The surface covered by the nanobody lay mostly across the β-strands of its target, an ASCH domain-containing protein from Bacteroidales. It combined a patch of aliphatic and aromatic side chains with several charged ones. All structures and binding effects described here were computed from models of the complex, and none was measured.

Target sequence: MEKLVTIIDQLPLASRPYTAQDGTQKVFNSRGFILSDGIDEFYAEMTGDMAVAAGEYDTGVWHKVQGYMRQRSFQDKNGVTRYENQIFITKLI

Starting nanobody: QLQLVESGGGLVQAGGSMRLSCAASRNSGIYEMGWHRQAPGKQRELVAKIFVGRTYYADSVKGRFTISRDNTKNTVYLQMNSLKVEDTAVYYCAARETGFAGDYWGQGTQVTVSS

The two are predicted to dock like this:
Amino acid sequence: MEKLVTIIDQLPLASRPYTAQDGTQKVFNSRGFILSDGIDEFYAEMTGDMAVAAGEYDTGVWHKVQGYMRQRSFQDKNGVTRYENQIFITKLI
Amino acid sequence: QLQLVESGGGLVQAGGSMRLSCAASRNSGIYEMGWHRQAPGKQRELVAKIFVGRTYYADSVKGRFTISRDNTKNTVYLQMNSLKVEDTAVYYCAARETGFAGDYWGQGTQVTVSS
Repeated sequence: MEKLVTIIDQLPLASRPYTAQDGTQKVFNSRGFILSDGIDEFYAEMTGDMAVAAGEYDTGVWHKVQGYMRQRSFQDKNGVTRYENQIFITKLI
Repeated sequence: QLQLVESGGGLVQAGGSMRLSCAASRNSGIYEMGWHRQAPGKQRELVAKIFVGRTYYADSVKGRFTISRDNTKNTVYLQMNSLKVEDTAVYYCAARETGFAGDYWGQGTQVTVSS
């Protein structure tokens, strides 16, 4: 999907270690963005090397965001697995 | 790992005011904070949340409660005015963090409004 947006907030890089299935130690990098299309605001997430390399974007201009939606699972307070959809950024111009 | 600690609850007379606070253990990547409450025998319900600079309130508290956030302290506040007996509940802080799905929850703080 592709959308014209303004950037309301660019959140700090979050880096979290994890163990991959092959036993290697890896780092999960992510950076959140609060975007607006002029009507609604929404959260979108940049991951991996793009998140690490991202500088600060100009909040005073319109940007083009390209991305996709992916389901993410979590456990609720009662231990029940829940699902929500999240927007992931593949390009921010 | 994100920890949320509520404070400021207690006993208050109807018509009175109370301020709740919730402090987060770290400041990185929290993009939404809010308050929920659960009265005895009832389901937990959203009271107020703050998403960036936008605030959202349950109809039952609109005009009486104000949510605010101090991003420098990763602290969210709930100012509760004109309290009613029906506001009696355990109030829970909630937050959403970059890279994780779902909400983080605090332990809750009791608010009791006496007539």

Residues were numbered sequentially along each chain, without an antibody scheme. In the starting model, binder CDR1 and CDR2 met the target around Leu11, Ile34 and Tyr43, while CDR3 reached target Arg16, Glu45, Phe74 and Glu84. Each variant was made by swapping binder residues in the current lead, the best design up to that point, and was compared with it.

The first variant changed Val52 to Ser in CDR2 and Ala101 to Pro in CDR3. Val52 had rested on target Ile34, and Ala101 on Arg72, Phe74 and Glu84. Predicted affinity rose, and this became the current lead. Ser52 hydrogen-bonded to target Glu41, Pro101 stayed against Arg72 and Phe74, and binder Arg54 moved its salt bridge from Glu41 to Asp40. The new bond or a stiffer CDR3 may have helped, but the swaps were not tested separately.

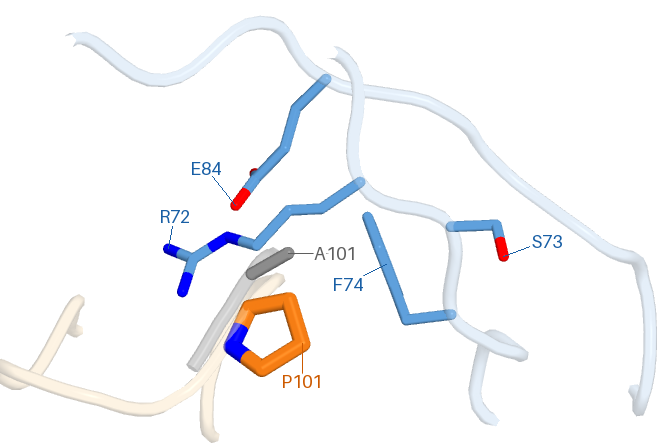
Ala101 to Pro near target Arg72, Phe74 and Glu84, with the old side chain gray, the new one orange and target residues blue. Here and below, any dashes link polar atoms that lie close in one sampled model; the text counts only contacts that most of the models share.

Next, Arg54 to Ser was paired with Pro101 to Gln. The CDR2 arginine had engaged target Ile39, Asp40 and Glu41, and the proline Arg72 and Phe74. The variant was a poorer predicted binder. Ser54 found no lasting partner, Gln101 kept only Arg72, and binder Phe100 left target Arg16, so lost charge pairing and lost packing were both plausible causes.

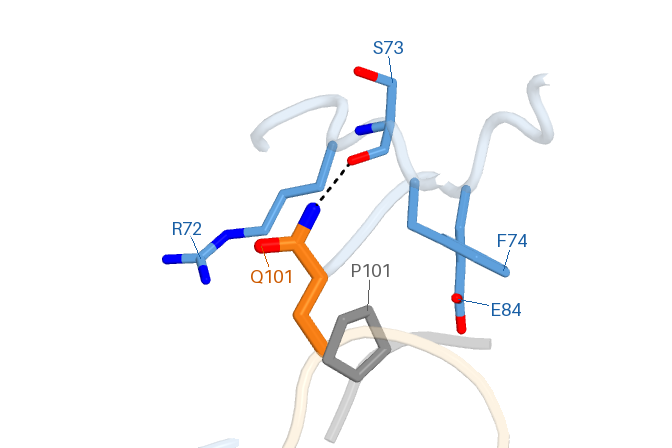
Pro101 to Gln beside target Arg72, Phe74 and Glu84.

Phe51 to Met in CDR2 came with Thr98 to Tyr in CDR3. Phe51 had covered target Ile34, Glu41, Phe42 and Tyr43, while Thr98 had touched Ser30 and Arg31 and hydrogen-bonded to Tyr43. Predicted affinity fell sharply. The nanobody could not be placed reliably, perhaps because methionine lacked a flat ring or tyrosine was too bulky.

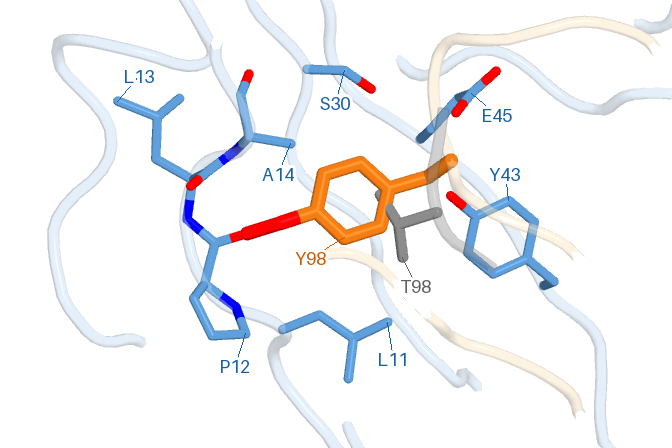
Thr98 to Tyr among target Ala14, Ser30, Tyr43 and Glu45.

Phe51 to Val altered the same ring on the Ile34 patch, and Gly102 to Lys altered a CDR3 residue whose backbone bonded to target Glu84. The calculation strongly disfavored the pair. No dependable binding geometry emerged. Valine probably covered less of the patch, and lysine may have hindered a backbone shape open to glycine.

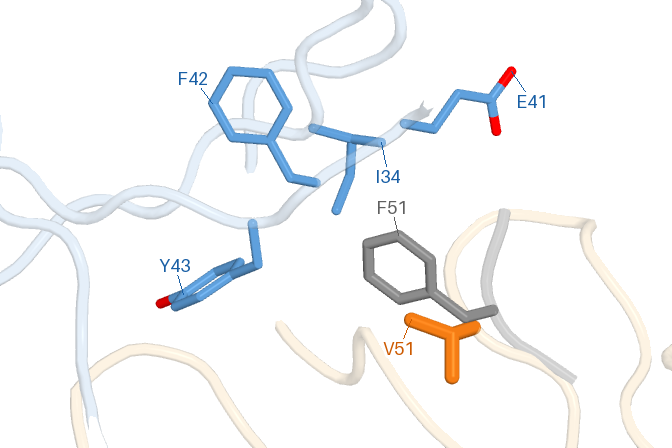
Phe51 to Val, overlaid on the earlier design's pose, with target Ile34, Glu41, Phe42 and Tyr43.

Another variant combined Tyr31 to Met in CDR1 with Gly99 to Trp in CDR3. Tyr31 had lain against target Leu11 and Tyr43, and the Gly99 backbone had bonded to Arg16 and Glu45. It underperformed badly in silico. Its position on the target was uncertain, but a large ring could have obstructed the close approach that backbone bonds require, and aromatic packing at position 31 may also have been missed.

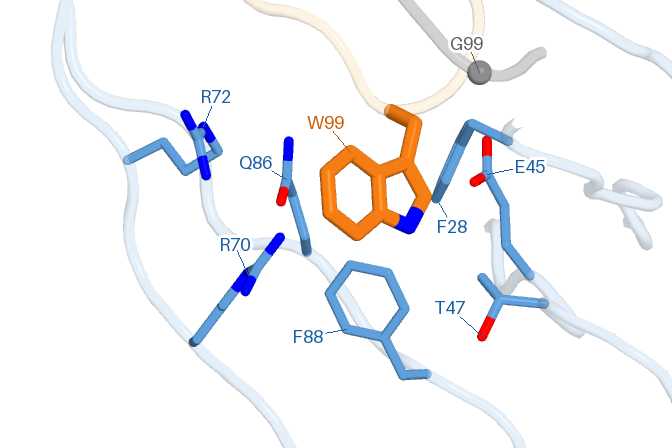
Gly99 to Trp near target Phe28, Glu45 and Arg72.

Thr55 to Pro in CDR2 and Glu97 to Val in CDR3 involved residues with no persistent target contact in the current lead. Together they were predicted to be helpful, and both were carried forward. Neither new residue engaged the target, and binder Arg54 lost its salt bridge to Asp40, so the contacts did not explain the gain.

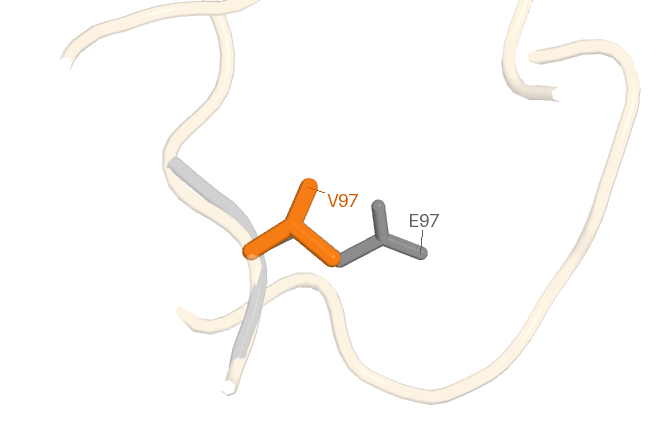
Glu97 to Val, with no target residue near enough to draw.

Tyr56 to Ser, at a CDR2 position without a steady partner, accompanied Phe100 to Leu, at a CDR3 position lying against target Arg16. The result was a better predicted binder and became the current lead. Leu100 still met Arg16, suggesting that an aliphatic side chain sufficed there, and Ser56 remained unengaged. These unchanged contacts left the improvement unexplained.

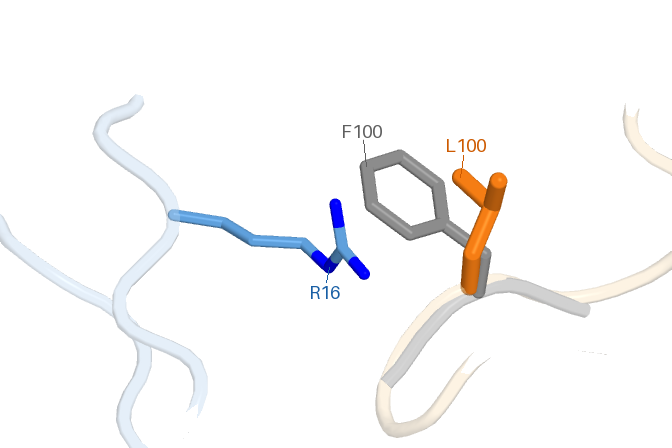
Phe100 to Leu beside target Arg16.

Tyr31 to Val and Ser52 to Gly replaced the ring on target Leu11 and Tyr43 and the hydrogen-bond partner of Glu41. Predicted affinity dropped steeply. The model gave no trustworthy arrangement, possibly because the smaller residues could not reach those neighbors.

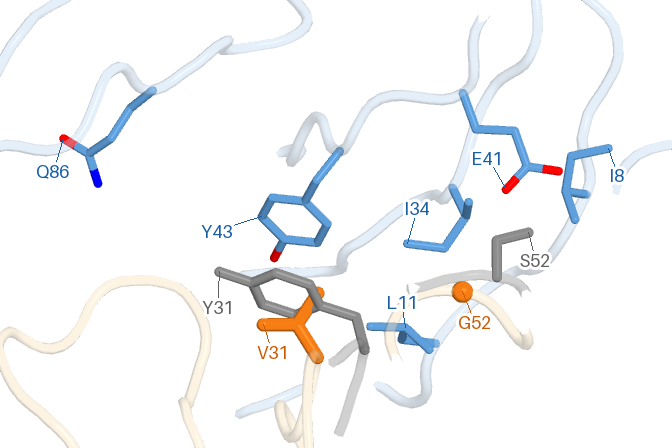
Tyr31 to Val and Ser52 to Gly with target Leu11, Ile34, Glu41 and Tyr43.

Tyr31 to Met was then joined by Thr98 to Met. In the current lead, Tyr31 still met target Leu11 and Tyr43, while Thr98 touched Ala14, Ser30 and Arg31 and hydrogen-bonded to Tyr43 and, through its backbone, Arg16. The combination was predicted to be very harmful. No clear complex formed in the model, and flexible methionines may have been poor substitutes for a flat ring and a compact polar group.

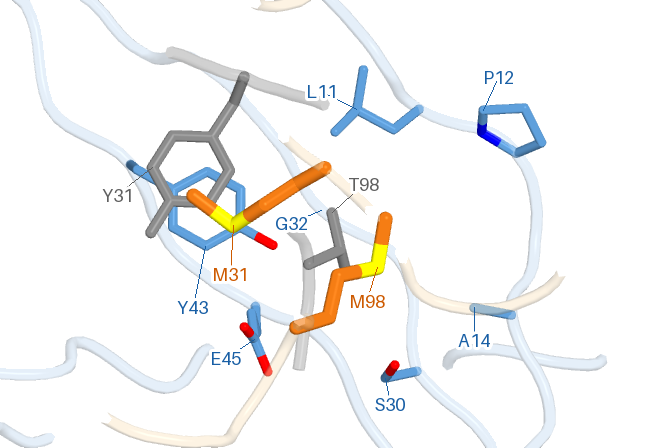
Tyr31 to Met and Thr98 to Met near target Leu11, Ala14, Ser30 and Tyr43.

Tyr31 to His and Gly99 to Arg changed the residues that met target Leu11 and Tyr43 and bonded to Glu45, respectively. This was a much poorer predicted binder, with no settled orientation. Although arginine could in principle pair with Glu45, there may have been no room for it, and histidine offered a smaller, more polar ring.

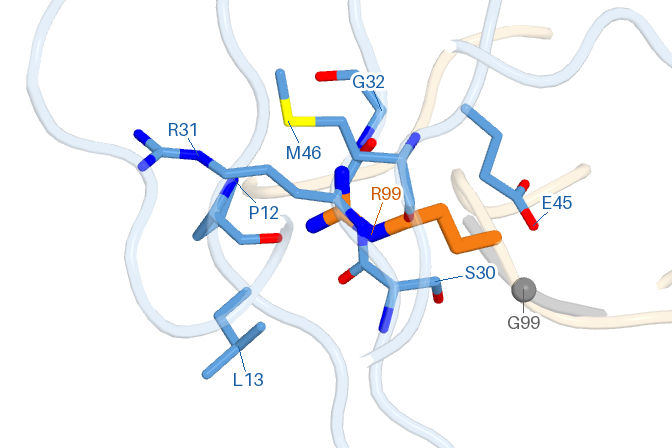
Gly99 to Arg, overlaid on the earlier design's pose, with target Ser30, Arg31 and Glu45.

Arg54, by now salt-bridged to target Glu41, was swapped to His, and Thr98, the hydrogen-bond partner of target Tyr43, to Leu. The variant fell far behind in silico. Its contacts could not be assigned, but mostly neutral histidine would pair less well with glutamate, and leucine had no hydroxyl to offer.

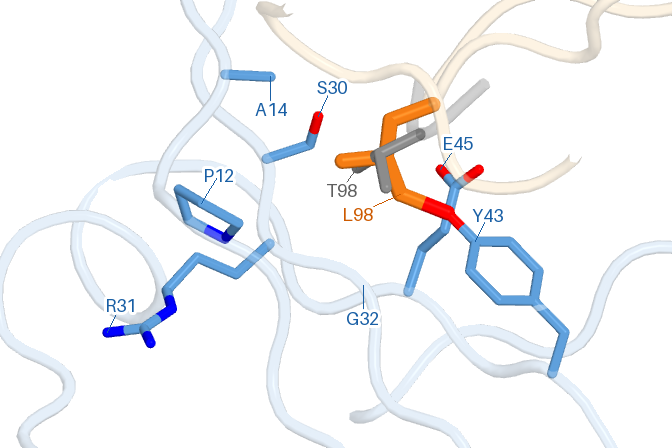
Thr98 to Leu among target Ala14, Ser30, Arg31 and Tyr43.

Thr98 to Tyr and Leu100 to Arg altered two CDR3 residues that both contacted target Arg16. The pair was heavily disfavored by the calculation. No reliable placement was found, with crowding at position 98 and repulsion between the two arginines as possible causes.

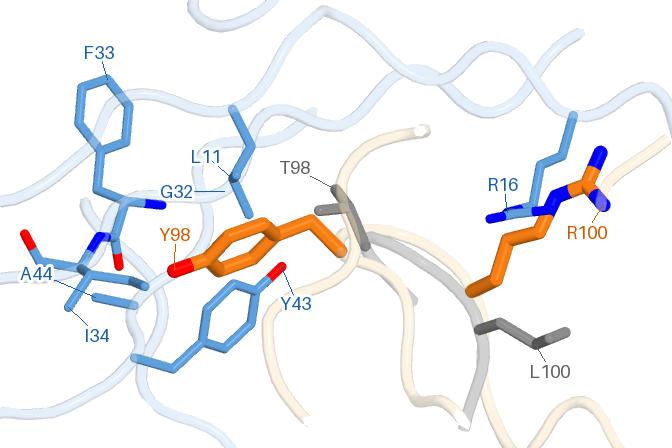
Thr98 to Tyr and Leu100 to Arg, overlaid on the earlier design's pose, with target Leu11, Arg16 and Tyr43.

Tyr31 to Phe and Phe51 to Asn changed both binder rings that leaned on target Tyr43. Predicted affinity fell by a wide margin. Phe31 preserved the contacts with Leu11 and Tyr43, whereas Asn51 only grazed Glu41. Binder Ser52 also shifted from target Glu41 to Asp9, and Thr98 lost its bond to Tyr43. The pattern pointed to the missing ring at position 51, although that swap was not isolated.

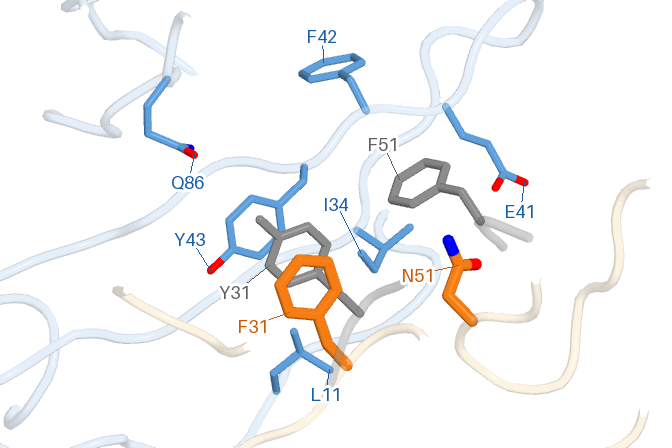
Tyr31 to Phe and Phe51 to Asn with target Leu11, Ile34, Glu41 and Tyr43.

Thr98 to Phe and Gly102 to Ile put hydrophobic side chains on residues that had hydrogen-bonded to target Tyr43 and Glu84, respectively. They were predicted to be severely harmful. The binding mode was unresolved, consistent with limited room at either position.

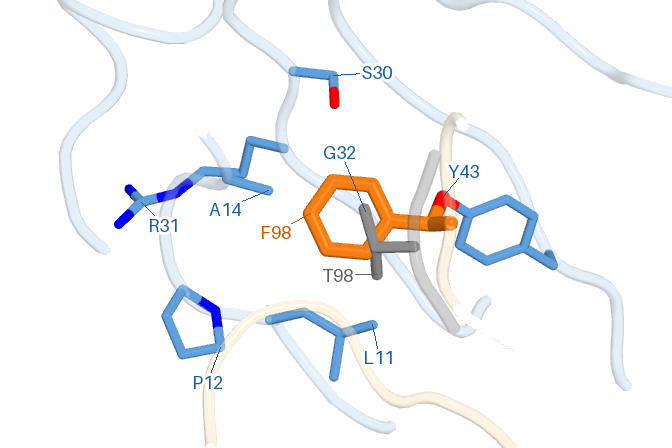
Thr98 to Phe near target Ala14, Ser30, Arg31 and Tyr43.

Thr98 to Ser trimmed a methyl group from the residue against target Ala14, Ser30 and Arg31, while Pro101 to Lys replaced the ring on Phe74. The variant underperformed in silico. Ser98 kept the Tyr43 bond but moved against Leu11 and Tyr43 and bonded to the Gly32 backbone. Lys101 touched target Arg72 and Phe74 and bonded to the Ser73 backbone. These new contacts apparently did not make up for threonine's fit or proline's rigidity.

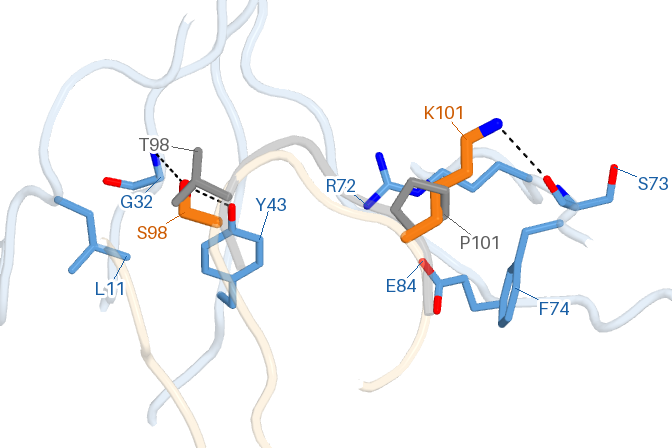
Thr98 to Ser and Pro101 to Lys with target Gly32, Tyr43, Ser73 and Phe74.

Leu100 to Ser and Gly102 to Pro changed the residues lying on target Arg16 and bonding to Glu84. The outcome was a far poorer predicted binder. Ser100 only brushed Arg16, Pro102 scarcely reached Arg72, and binder Thr98 and Pro101 lost their contacts with Arg16 and Phe74. Binder Arg96 and Gly99 gained contacts, but binder Asp103 approached the like-charged Glu84. Proline has no backbone NH to donate, which may have helped unseat the loop.

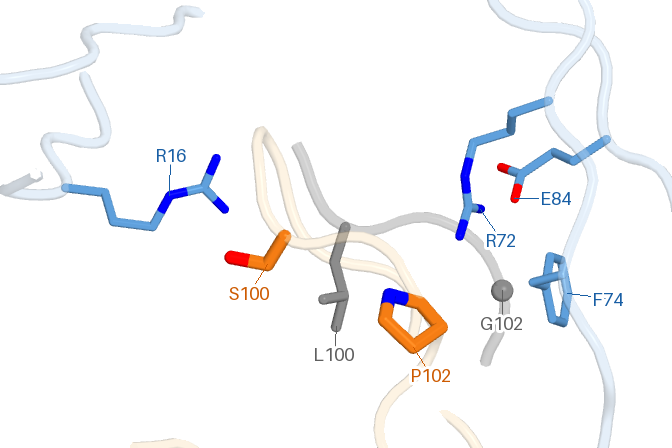
Leu100 to Ser and Gly102 to Pro near target Arg16, Arg72, Phe74 and Glu84.

Arg96 to Gly and Gly102 to Arg exchanged two CDR3 residues that held target Glu84, by a salt bridge and a backbone bond respectively. Predicted affinity declined greatly. No credible complex was obtained, suggesting that the relocated positive charge could not replace the original geometry.

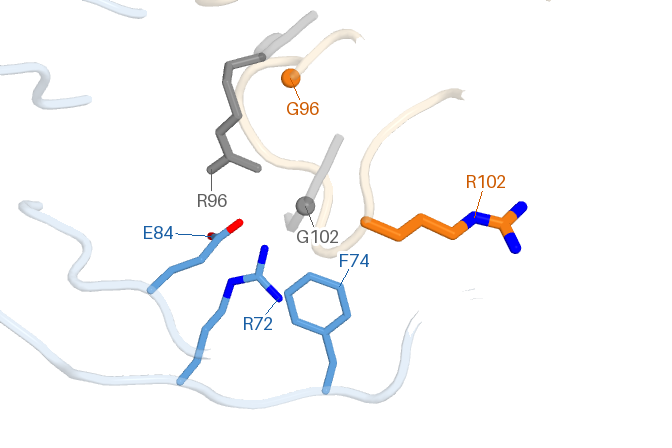
Arg96 to Gly and Gly102 to Arg beside target Arg72, Phe74 and Glu84.

Tyr31 to Arg was combined with Arg96 to Leu. Tyr31 had covered target Leu11 and Tyr43, and Arg96 had paired with Glu84 while sitting near the like-charged Arg72. The calculation strongly disfavored this variant and left its placement uncertain. Any relief of repulsion was probably outweighed by losing the salt bridge or bringing a charge to a nonpolar patch.

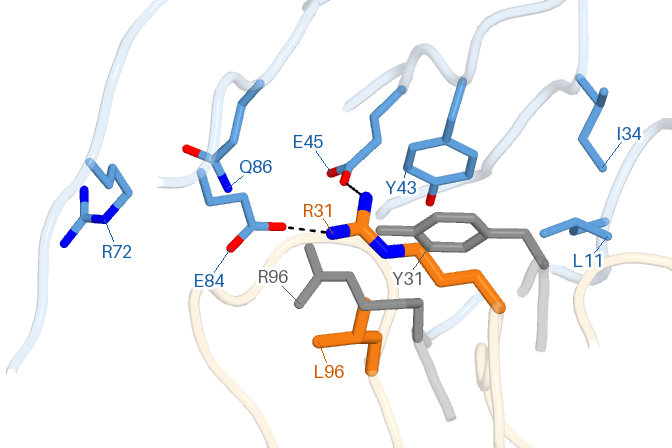
Tyr31 to Arg and Arg96 to Leu with target Leu11, Tyr43, Arg72 and Glu84.

The best design overall carried Val52 to Ser, Thr55 to Pro, Tyr56 to Ser, Glu97 to Val, Phe100 to Leu and Ala101 to Pro. It was a far better predicted binder than the start, although its interface was modelled with only moderate confidence. In its framework, Lys73 formed a salt bridge with target Asp9, and Arg44 remained against the like-charged target Lys77.

Final nanobody: QLQLVESGGGLVQAGGSMRLSCAASRNSGIYEMGWHRQAPGKQRELVAKIFSGRPSYADSVKGRFTISRDNTKNTVYLQMNSLKVEDTAVYYCAARVTGLPGDYWGQGTQVTVSS

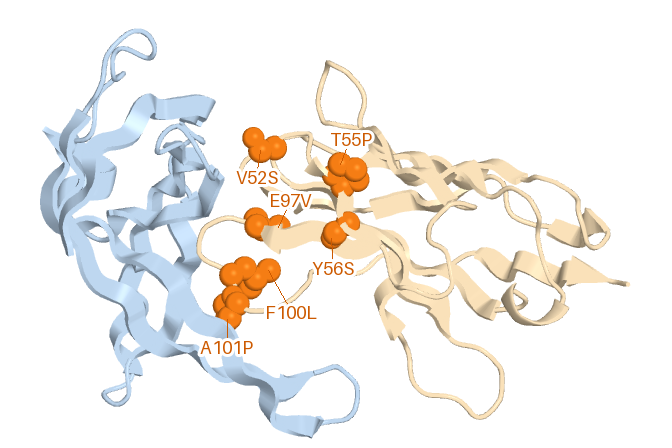
The final complex, with the target pale blue, the binder pale orange and side chains that differ from the start as orange spheres.

Because swaps always came in pairs, the needs of single positions remained inferences. The predictions favored a binder with aromatic rings at positions 31 and 51, covering target Leu11, Ile34 and Tyr43, and with Ser52 and Arg54 as polar partners for target Glu41. In CDR3 they favored a compact, hydroxyl-bearing Thr98 beside target Tyr43, glycines at 99 and 102 for backbone bonds to Glu45 and Glu84, and Arg96 to pair with Glu84. Nonpolar Leu100 and Pro101 suited target Arg16 and Phe74, while binder positions 55, 56 and 97 accepted change. The changes to avoid, by these predictions, were removing either aromatic ring, enlarging positions 98, 99 or 102, making positions 100 or 101 polar, and giving up the arginines that paired with the target's acidic side chains.